The target was a DUF5659 domain-containing protein from Candidatus Gottesmanbacteria, or possibly one domain of it. The site spanned helical, loop and strand residues, with a largely hydrophobic stretch flanked by polar side chains. The binder was a nanobody, numbered sequentially along its chain rather than by an antibody scheme.

Target sequence: MKTSDITLATTISLWILPEKIERIKNSNKVFFVYPENKKIDDIVEKYWRRELRVEPRSFFDQLRALKGQIYATE

Starting nanobody: QVQLVETGGGLVQAGGSLRLSCATSGFTVSGQLMGWYRQAPGKERELVASINPEGGPFYADSVKGRFTISRDNAKNTISLEMNSLKPDDTAVYYCNIWISEPGYRGNWGQGTQVTVSS

Modelled complex:
């Protein structure tokens, strides 16, 4: 599973590390890649249904971490 | 400066056990999303397990039920207990973390070799 949606990626990363980052040639866009897994599918489904509840400082810390890793992998 | 050092690898027979450890410095493991990856020769690195800030684990399907990830806040380490090892578990194992810290670029360490013989 992969996504360029930083909000979804941050949400998944409250539980599961990304497997890698993929960069799109000729673009500033990146994809966060996660393993194919039912636990991840369940998180994604709940995310779209707006059923998840998260601790806001933990979410912000993970958002900063993912953004920092985009820079580190360039 | 953030550093992660993997130890505990070795040569074991199929069905055996090993315990990997990730010693960290430059940050506190408490409250962090951390985990273990592995890379077999000629293959891409894959996620093996992670542990979230609250201590909830995630496992790849290939290791679920055989591997256990844990965190020791007092020692500032995370560990991977590997049981019922198979030859397919042969790889270099790495710990890592995704954090935003000055001077840390998400570099992979040397890792620790795990070799499982039949």
């Amino acid at each position: 599973m992969k996504t360029s949606d930083i909000t979804l990626a941050t949400t998944i990363s409250l539980w599961i590390l990304p497997e890698k980052i993929e960069r799109i040639k000729n673009s500033n866009k990146v994809f966060f890649v996660y393993p194919e897994n039912k636990k991840i599918d369940d998180i994604v489904e709940k995310y779209w249904r707006r059923e998840l509840r998260v601790e806001p400082r933990s979410f912000f810390d993970q958002l900063r971490a993912l953004k920092g890793q985009i820079y580190a992998t360039e | 400066q953030v550093q992660l050092v993997e130890t505990g690898g070795g040569l074991v027979q199929a069905g055996g056990s090993l315990r990997l450890s990730c010693a960290t410095s430059g940050f506190t493991v408490s409250g962090q999303l951390m985990g273990w990856y592995r890379q077999a020769p000629g293959k891409e690195r894959e996620l093996v397990a992670s542990i979230n800030p609250e201590g909830g684990p995630f496992y790849a399907d290939s290791v679920k039920g055989r591997f256990t990830i844990s965190r020791d806040n007092a020692k500032n380490t995370i560990s991977l207990e590997m049981n019922s090892l198979k030859p397919d578990d042969t790889a270099v194992y790495y710990c890592n973390i995704w954090i935003s810290e000055p001077g840390y670029r998400g570099n992979w360490g040397q890792g620790t070799q795990v070799t499982v013989s039949s």

All structures and binding outcomes were predicted by computer, and none was measured. Each design was built on, and compared with, the best so far, termed the reference. Edits always refer to the nanobody.

In the starting model, nanobody residues L33, Y37, L47, S50 and W98 surrounded target L17. Framework E44 formed a salt bridge with target K20, while CDR3 reached target R64, L66 and Q69.

The P57W substitution in CDR2 was predicted to be roughly neutral for affinity and was not retained. Tryptophan kept proline's backbone hydrogen bond to target K39 and added packing against target W15, I16, K39, I40 and I43. However, nanobody L47 and S50 lost their packing on target L17, and N52 on target W15, which may have offset the gain.

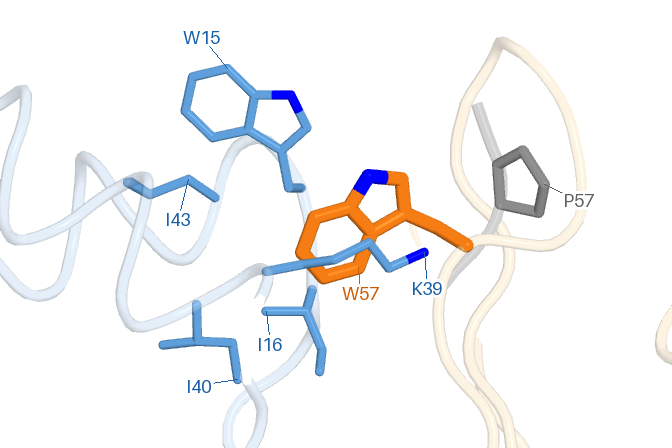
P57W, with the old side chain in gray, the new in orange, and target W15, I16, K39, I40 and I43 in blue. The close-ups each come from a single predicted structure, whose polar contacts are dashed; the text goes by what most predictions agree on, which may be fewer bonds.

Following S50G+E54N+Y104R, the binder was expected to bind far less tightly. In the reference, S50 in CDR2 lay against target L17, E54 had no stable partner, and Y104 in CDR3 grazed target Q69. Losing the serine side chain was a plausible cause, but no edit was isolated and the variant could not be placed reliably.

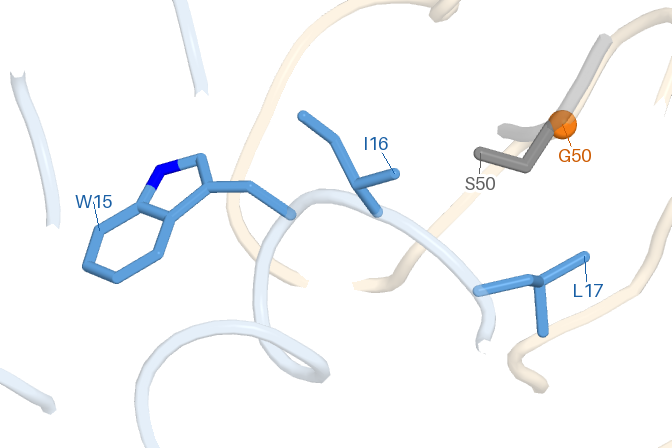
S50G beside target W15, I16 and L17.

Predicted affinity for the E54D+S100T+Y104D variant went down. S100 in CDR3 had rested on target R64, and threonine added a branch there, while aspartate replaced an aromatic ring with a charge near target Q69. With the binding mode uncertain, the loss could not be assigned.

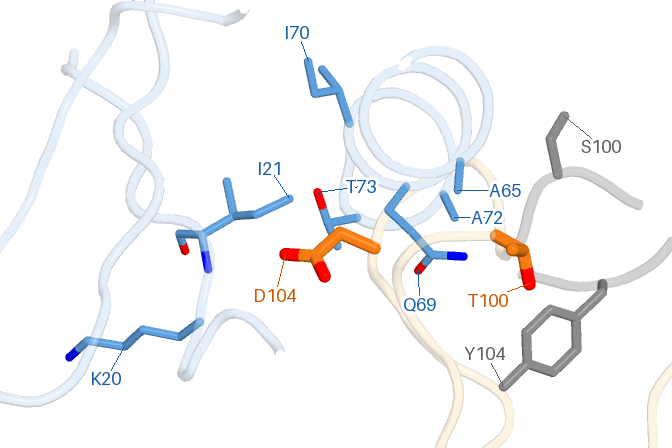
S100T and Y104D on the earlier pose, with target residues including A65, Q69 and A72.

The G35S substitution in CDR1 sharply reduced predicted affinity. Glycine had only brushed target L17, and serine yielded no dependable model of the complex. This suggested that there was little room for a side chain, whether against the target or within the nanobody itself.

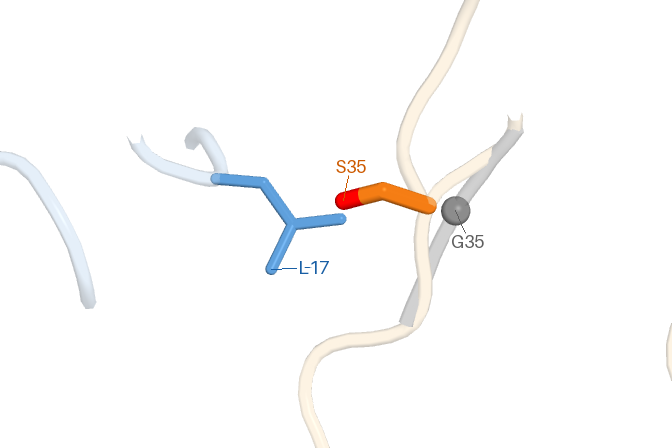
G35S on the earlier pose, near target L17.

Following L33M+F58E+Y104R, the binder was predicted to bind less tightly. L33 in CDR1 had packed against target S13, I16, L17 and Q62, and F58 in CDR2 against target I16, P35 and N37. A carboxylate would probably suit that partly hydrophobic surface poorly, although the edits came together and left the pose unresolved.

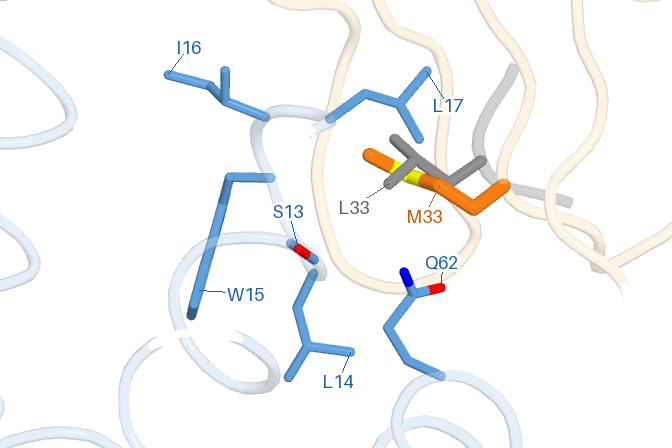
L33M among target S13, I16, L17 and Q62.

Predicted affinity for the L33Q variant fell. Glutamine still touched target L17 and hydrogen-bonded to the backbone of target S13 and L14, but gave up packing on target I16 and Q62. Nanobody L47 also lost contact with target P35. The new polar bonds apparently did not repay the loss of leucine's nonpolar fit.

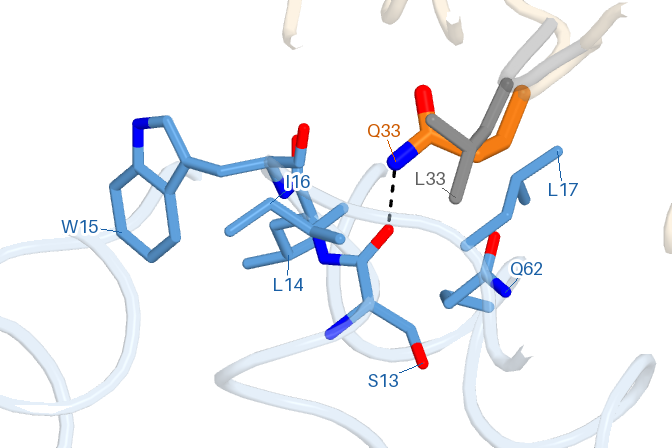
L33Q near target S13, L14, I16 and L17.

The S50V+Y104M+R105Q substitutions were predicted to reduce affinity greatly. Valine enlarged the side chain lying on target L17, whereas the two CDR3 edits replaced residues that only skimmed target Q69 and, for R105, target A72. No trustworthy complex emerged.

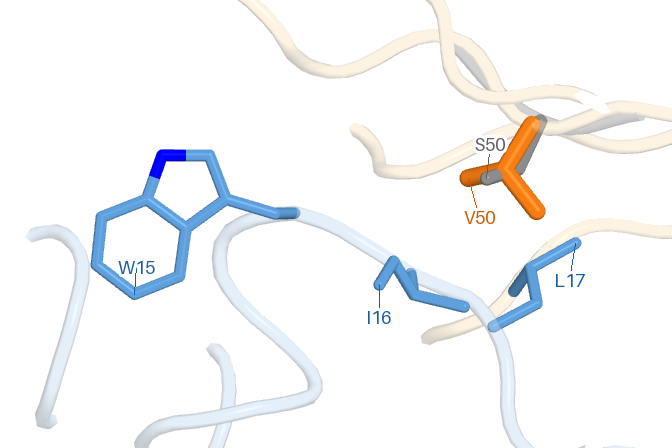
S50V on the earlier pose, beside target W15, I16 and L17.

Following S50V alone, the binder was again expected to bind far less tightly, with no settled pose. This edit was therefore sufficient for a large loss. Although valine might seem a natural partner for target L17, the position appeared to need serine's particular combination of small size and a hydroxyl, which glycine also lacked.

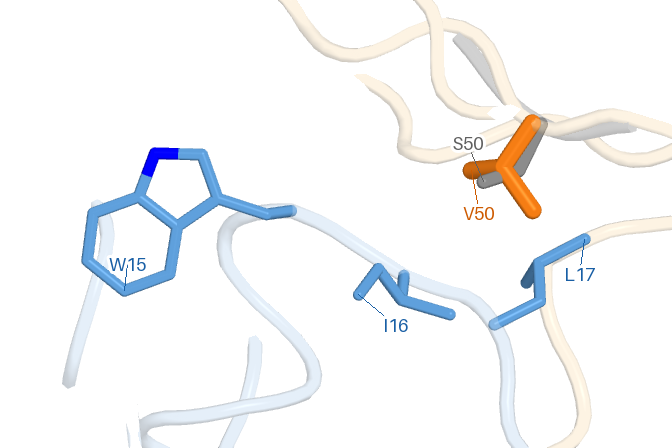
S50V as a single edit on the earlier pose, with target W15, I16 and L17.

Predicted affinity for the L33I+S50K+F58Y variant dropped steeply. All three original residues had packed on target I16 or L17. A long, charged lysine at position 50 was the most obvious suspect, but the model was too uncertain to show this, and the two conservative edits could not be judged separately.

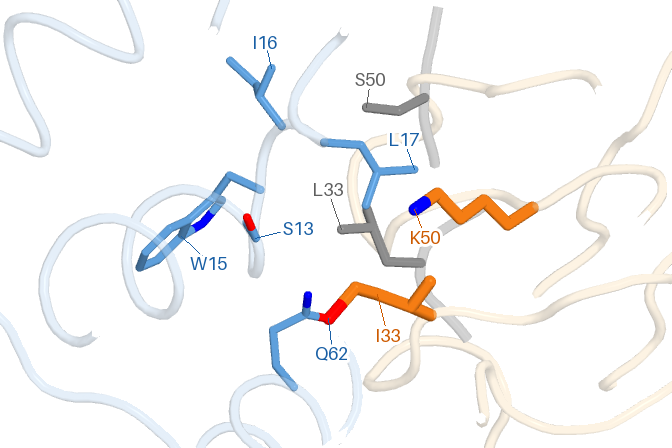
L33I and S50K near target S13, W15, I16, L17 and Q62.

The L33K substitution greatly reduced predicted affinity and gave no reliable pose. It introduced a charge where leucine had met target I16 and L17. Together with the milder loss for glutamine, this suggested that burying polarity here was costly, and burying charge more so.

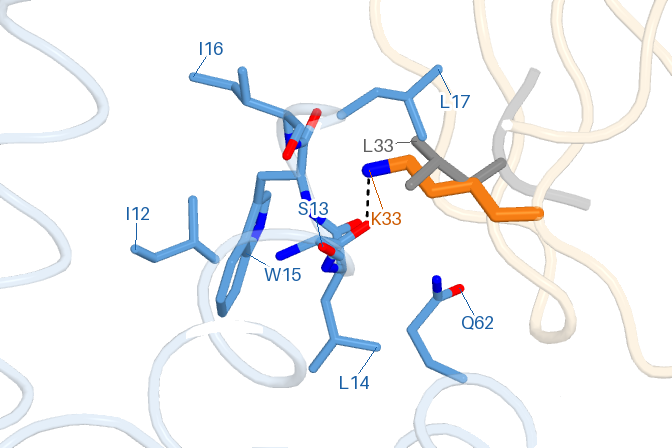
L33K near target S13, I16, L17 and Q62.

Following M34S+W98L+R105K, the binder was predicted to bind more tightly, and this design became the reference. In CDR3, W98 had spanned target L17, P18, I21, L66 and Q69, whereas leucine sat against target A65, L66 and Q69. K105 packed on target A72, which arginine had only grazed, and position 34 in CDR1 remained marginal. Nanobody N52 also gained a hydrogen bond to the backbone of target L14. The smaller residues may have allowed closer seating against the helix, though no single edit could be credited.

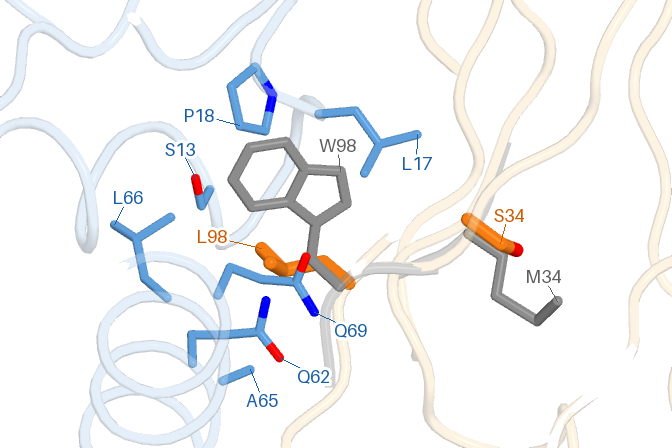
W98L and M34S, with target L17, P18, A65, L66 and Q69.

Predicted affinity for the G56N+I97S+Y104L variant went up, and all three edits were carried forward. Unlike tyrosine, L104 packed on target P18 and I21, a nonpolar patch previously covered by nanobody W98, and its backbone hydrogen-bonded to target Q69. N56 in CDR2 merely brushed target W15, and position 97 in CDR3 still had no stable partner. Leucine offered the most visible explanation, but was not tested alone.

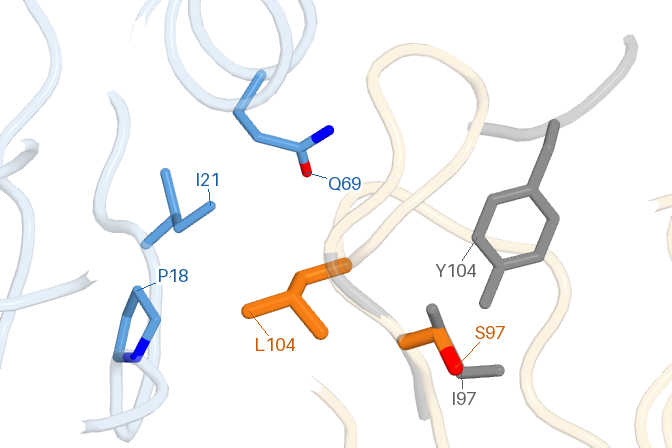
Y104L and I97S near target P18, I21 and Q69, with the old binder laid onto the new pose.

The N96Y substitution in CDR3 reduced predicted affinity. Asparagine had scarcely reached target L17, whereas tyrosine packed against it and hydrogen-bonded to target Q69. Elsewhere, nanobody S100 gained contacts with target D61 and R64, while L104 lost its packing on target P18 and its bond to target Q69. These exchanges did not clearly explain the decline.

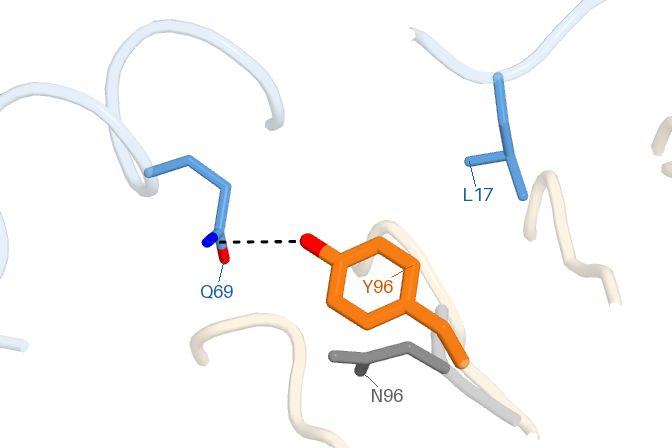
N96Y with target L17 and Q69.

Following F58L+S100E+L104I, the binder was expected to bind far less tightly. The edits removed the ring lying on target I16, P35 and N37, placed a charge where serine met target A65 and Q69, and altered the branching against target P18 and I21. Any could have contributed, and no credible pose was available to distinguish them.

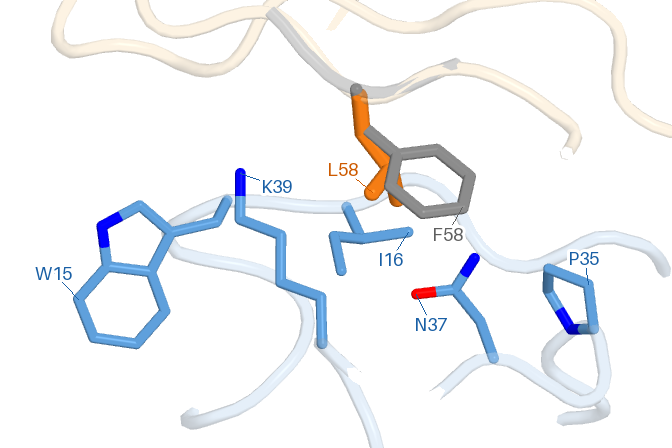
F58L on the earlier pose, with target I16, P35 and N37.

Predicted affinity for the L33M+E101Q+K105H variant stayed about the same, and the reference was kept. Methionine preserved packing on target I16 and L17 but exchanged target S13 for W15. Position 101 in CDR3 lost a faint contact with target G68. Histidine packed on target Q69 and A72, replacing lysine's hydrogen bonds to target G68 and Q69 and its contact with target T73.

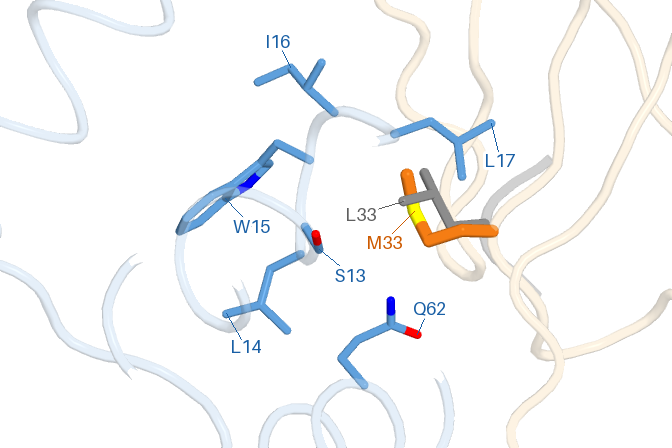
L33M with target S13, W15, I16 and L17.

The K105H substitution alone enhanced predicted affinity and gave a new reference. Histidine rested on target A72 and again gave up lysine's hydrogen bonds. Nanobody L98 regained target A65, and S100 packed on target D61 and formed a backbone hydrogen bond with target R64, while L104 lost its hold on target P18 and Q69. A compact ring may have suited the helix surface better, since similar shifts elsewhere had not rescued N96Y. The result also implied that L33M, E101Q or both had cancelled the benefit in the preceding design.

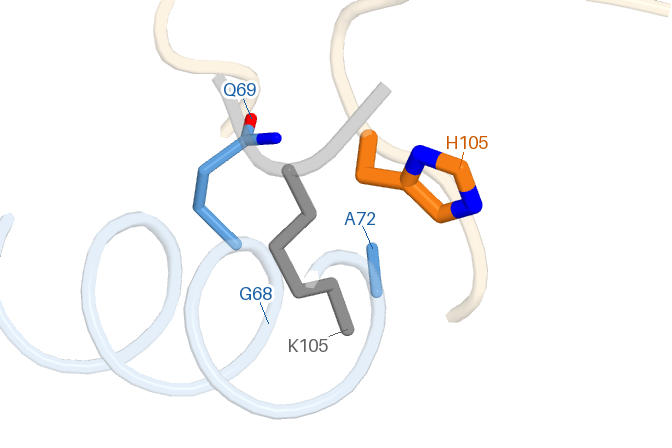
K105H near target G68, Q69 and A72, with the old binder laid onto the new pose.

Following P102F in CDR3, the binder was predicted to bind less tightly. Proline had packed on target R64, whereas phenylalanine contributed only a backbone hydrogen bond to target Q69. Nanobody L104 returned to target P18 and I21, but L98 lost target A65 and S100 lost target D61 and R64. Proline's rigidity may have held the loop against this helix.

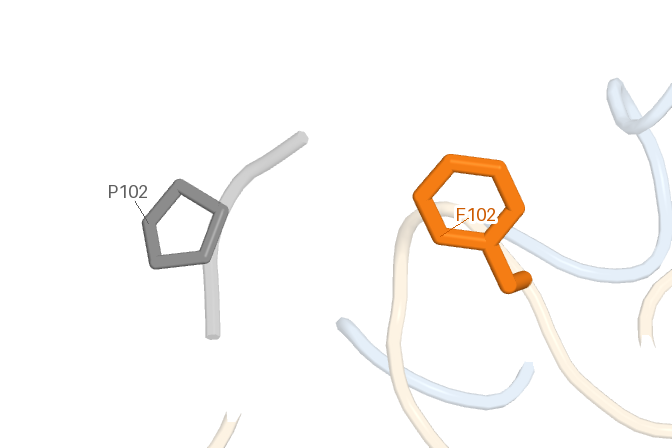
P102F, with the old binder laid onto the new pose and no target residue close enough to be drawn.

Predicted affinity for the L33F+G35E+N52Y variant fell sharply, and its placement was uncertain. The edits added bulk at L33 and G35, both near target L17, and replaced N52 in CDR2, which had bonded to the backbone of target L14 and packed on target W15. Crowding was a reasonable inference, consistent with G35S, but individual effects were not separable.

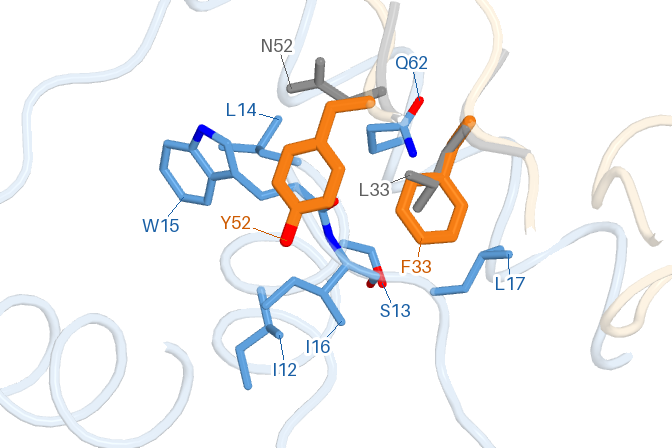
L33F and N52Y on the earlier pose, with target L14, W15, I16 and L17.

The E54Y substitution in CDR2 reduced predicted affinity. Glutamate had barely reached target S58, and tyrosine formed a hydrogen bond with it. The contacts therefore did not account for the loss.

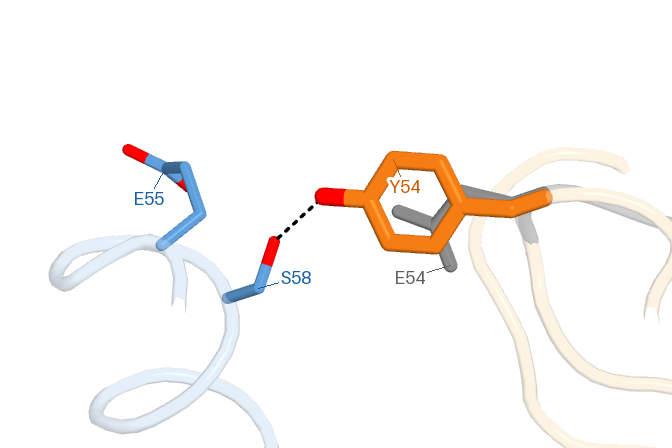
E54Y near target E55 and S58.

The best design overall was the reference established by K105H, which carried M34S+G56N+I97S+W98L+Y104L+R105H relative to the start. It had a confidently modelled interface and was predicted to bind far more tightly than the starting nanobody.

Final sequence: QVQLVETGGGLVQAGGSLRLSCATSGFTVSGQLSGWYRQAPGKERELVASINPEGNPFYADSVKGRFTISRDNAKNTISLEMNSLKPDDTAVYYCNSLISEPGLHGNWGQGTQVTVSS

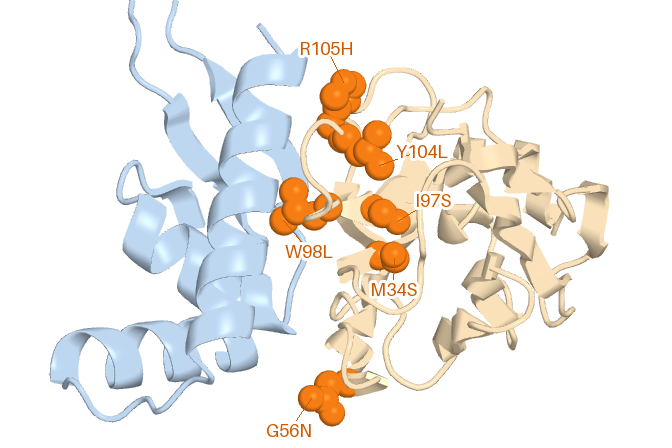
The final complex, with the target in pale blue, the binder in pale orange and side chains that differ from the start as orange spheres.

Taken together, the predictions favored a close fit around target W15, I16 and L17, with nonpolar leucine at nanobody position 33, glycine at 35, and serine at 50, whose final model included a hydrogen bond to the backbone of target W15. The best design also retained N52 against target L14 and W15, and aromatic F58 on target I16 and P35. Framework Y37 and L47 covered target L17 and E19, E44 paired with target K20, and nanobody D61 bonded to target N37, although these four positions were never varied.

Along the target helix from D61 to A72, the predictions favored a CDR3 with compact side chains: histidine at 105 and proline at 102, each supported by a single edit, alongside L98, S100 and L104, whose individual contributions remained unresolved. They disfavored polar or charged replacements at 33, added bulk at 35 or 50, and large aromatic residues at 54, 96 and 102. An additional hydrogen bond or packing contact was not in itself a sign of tighter predicted binding.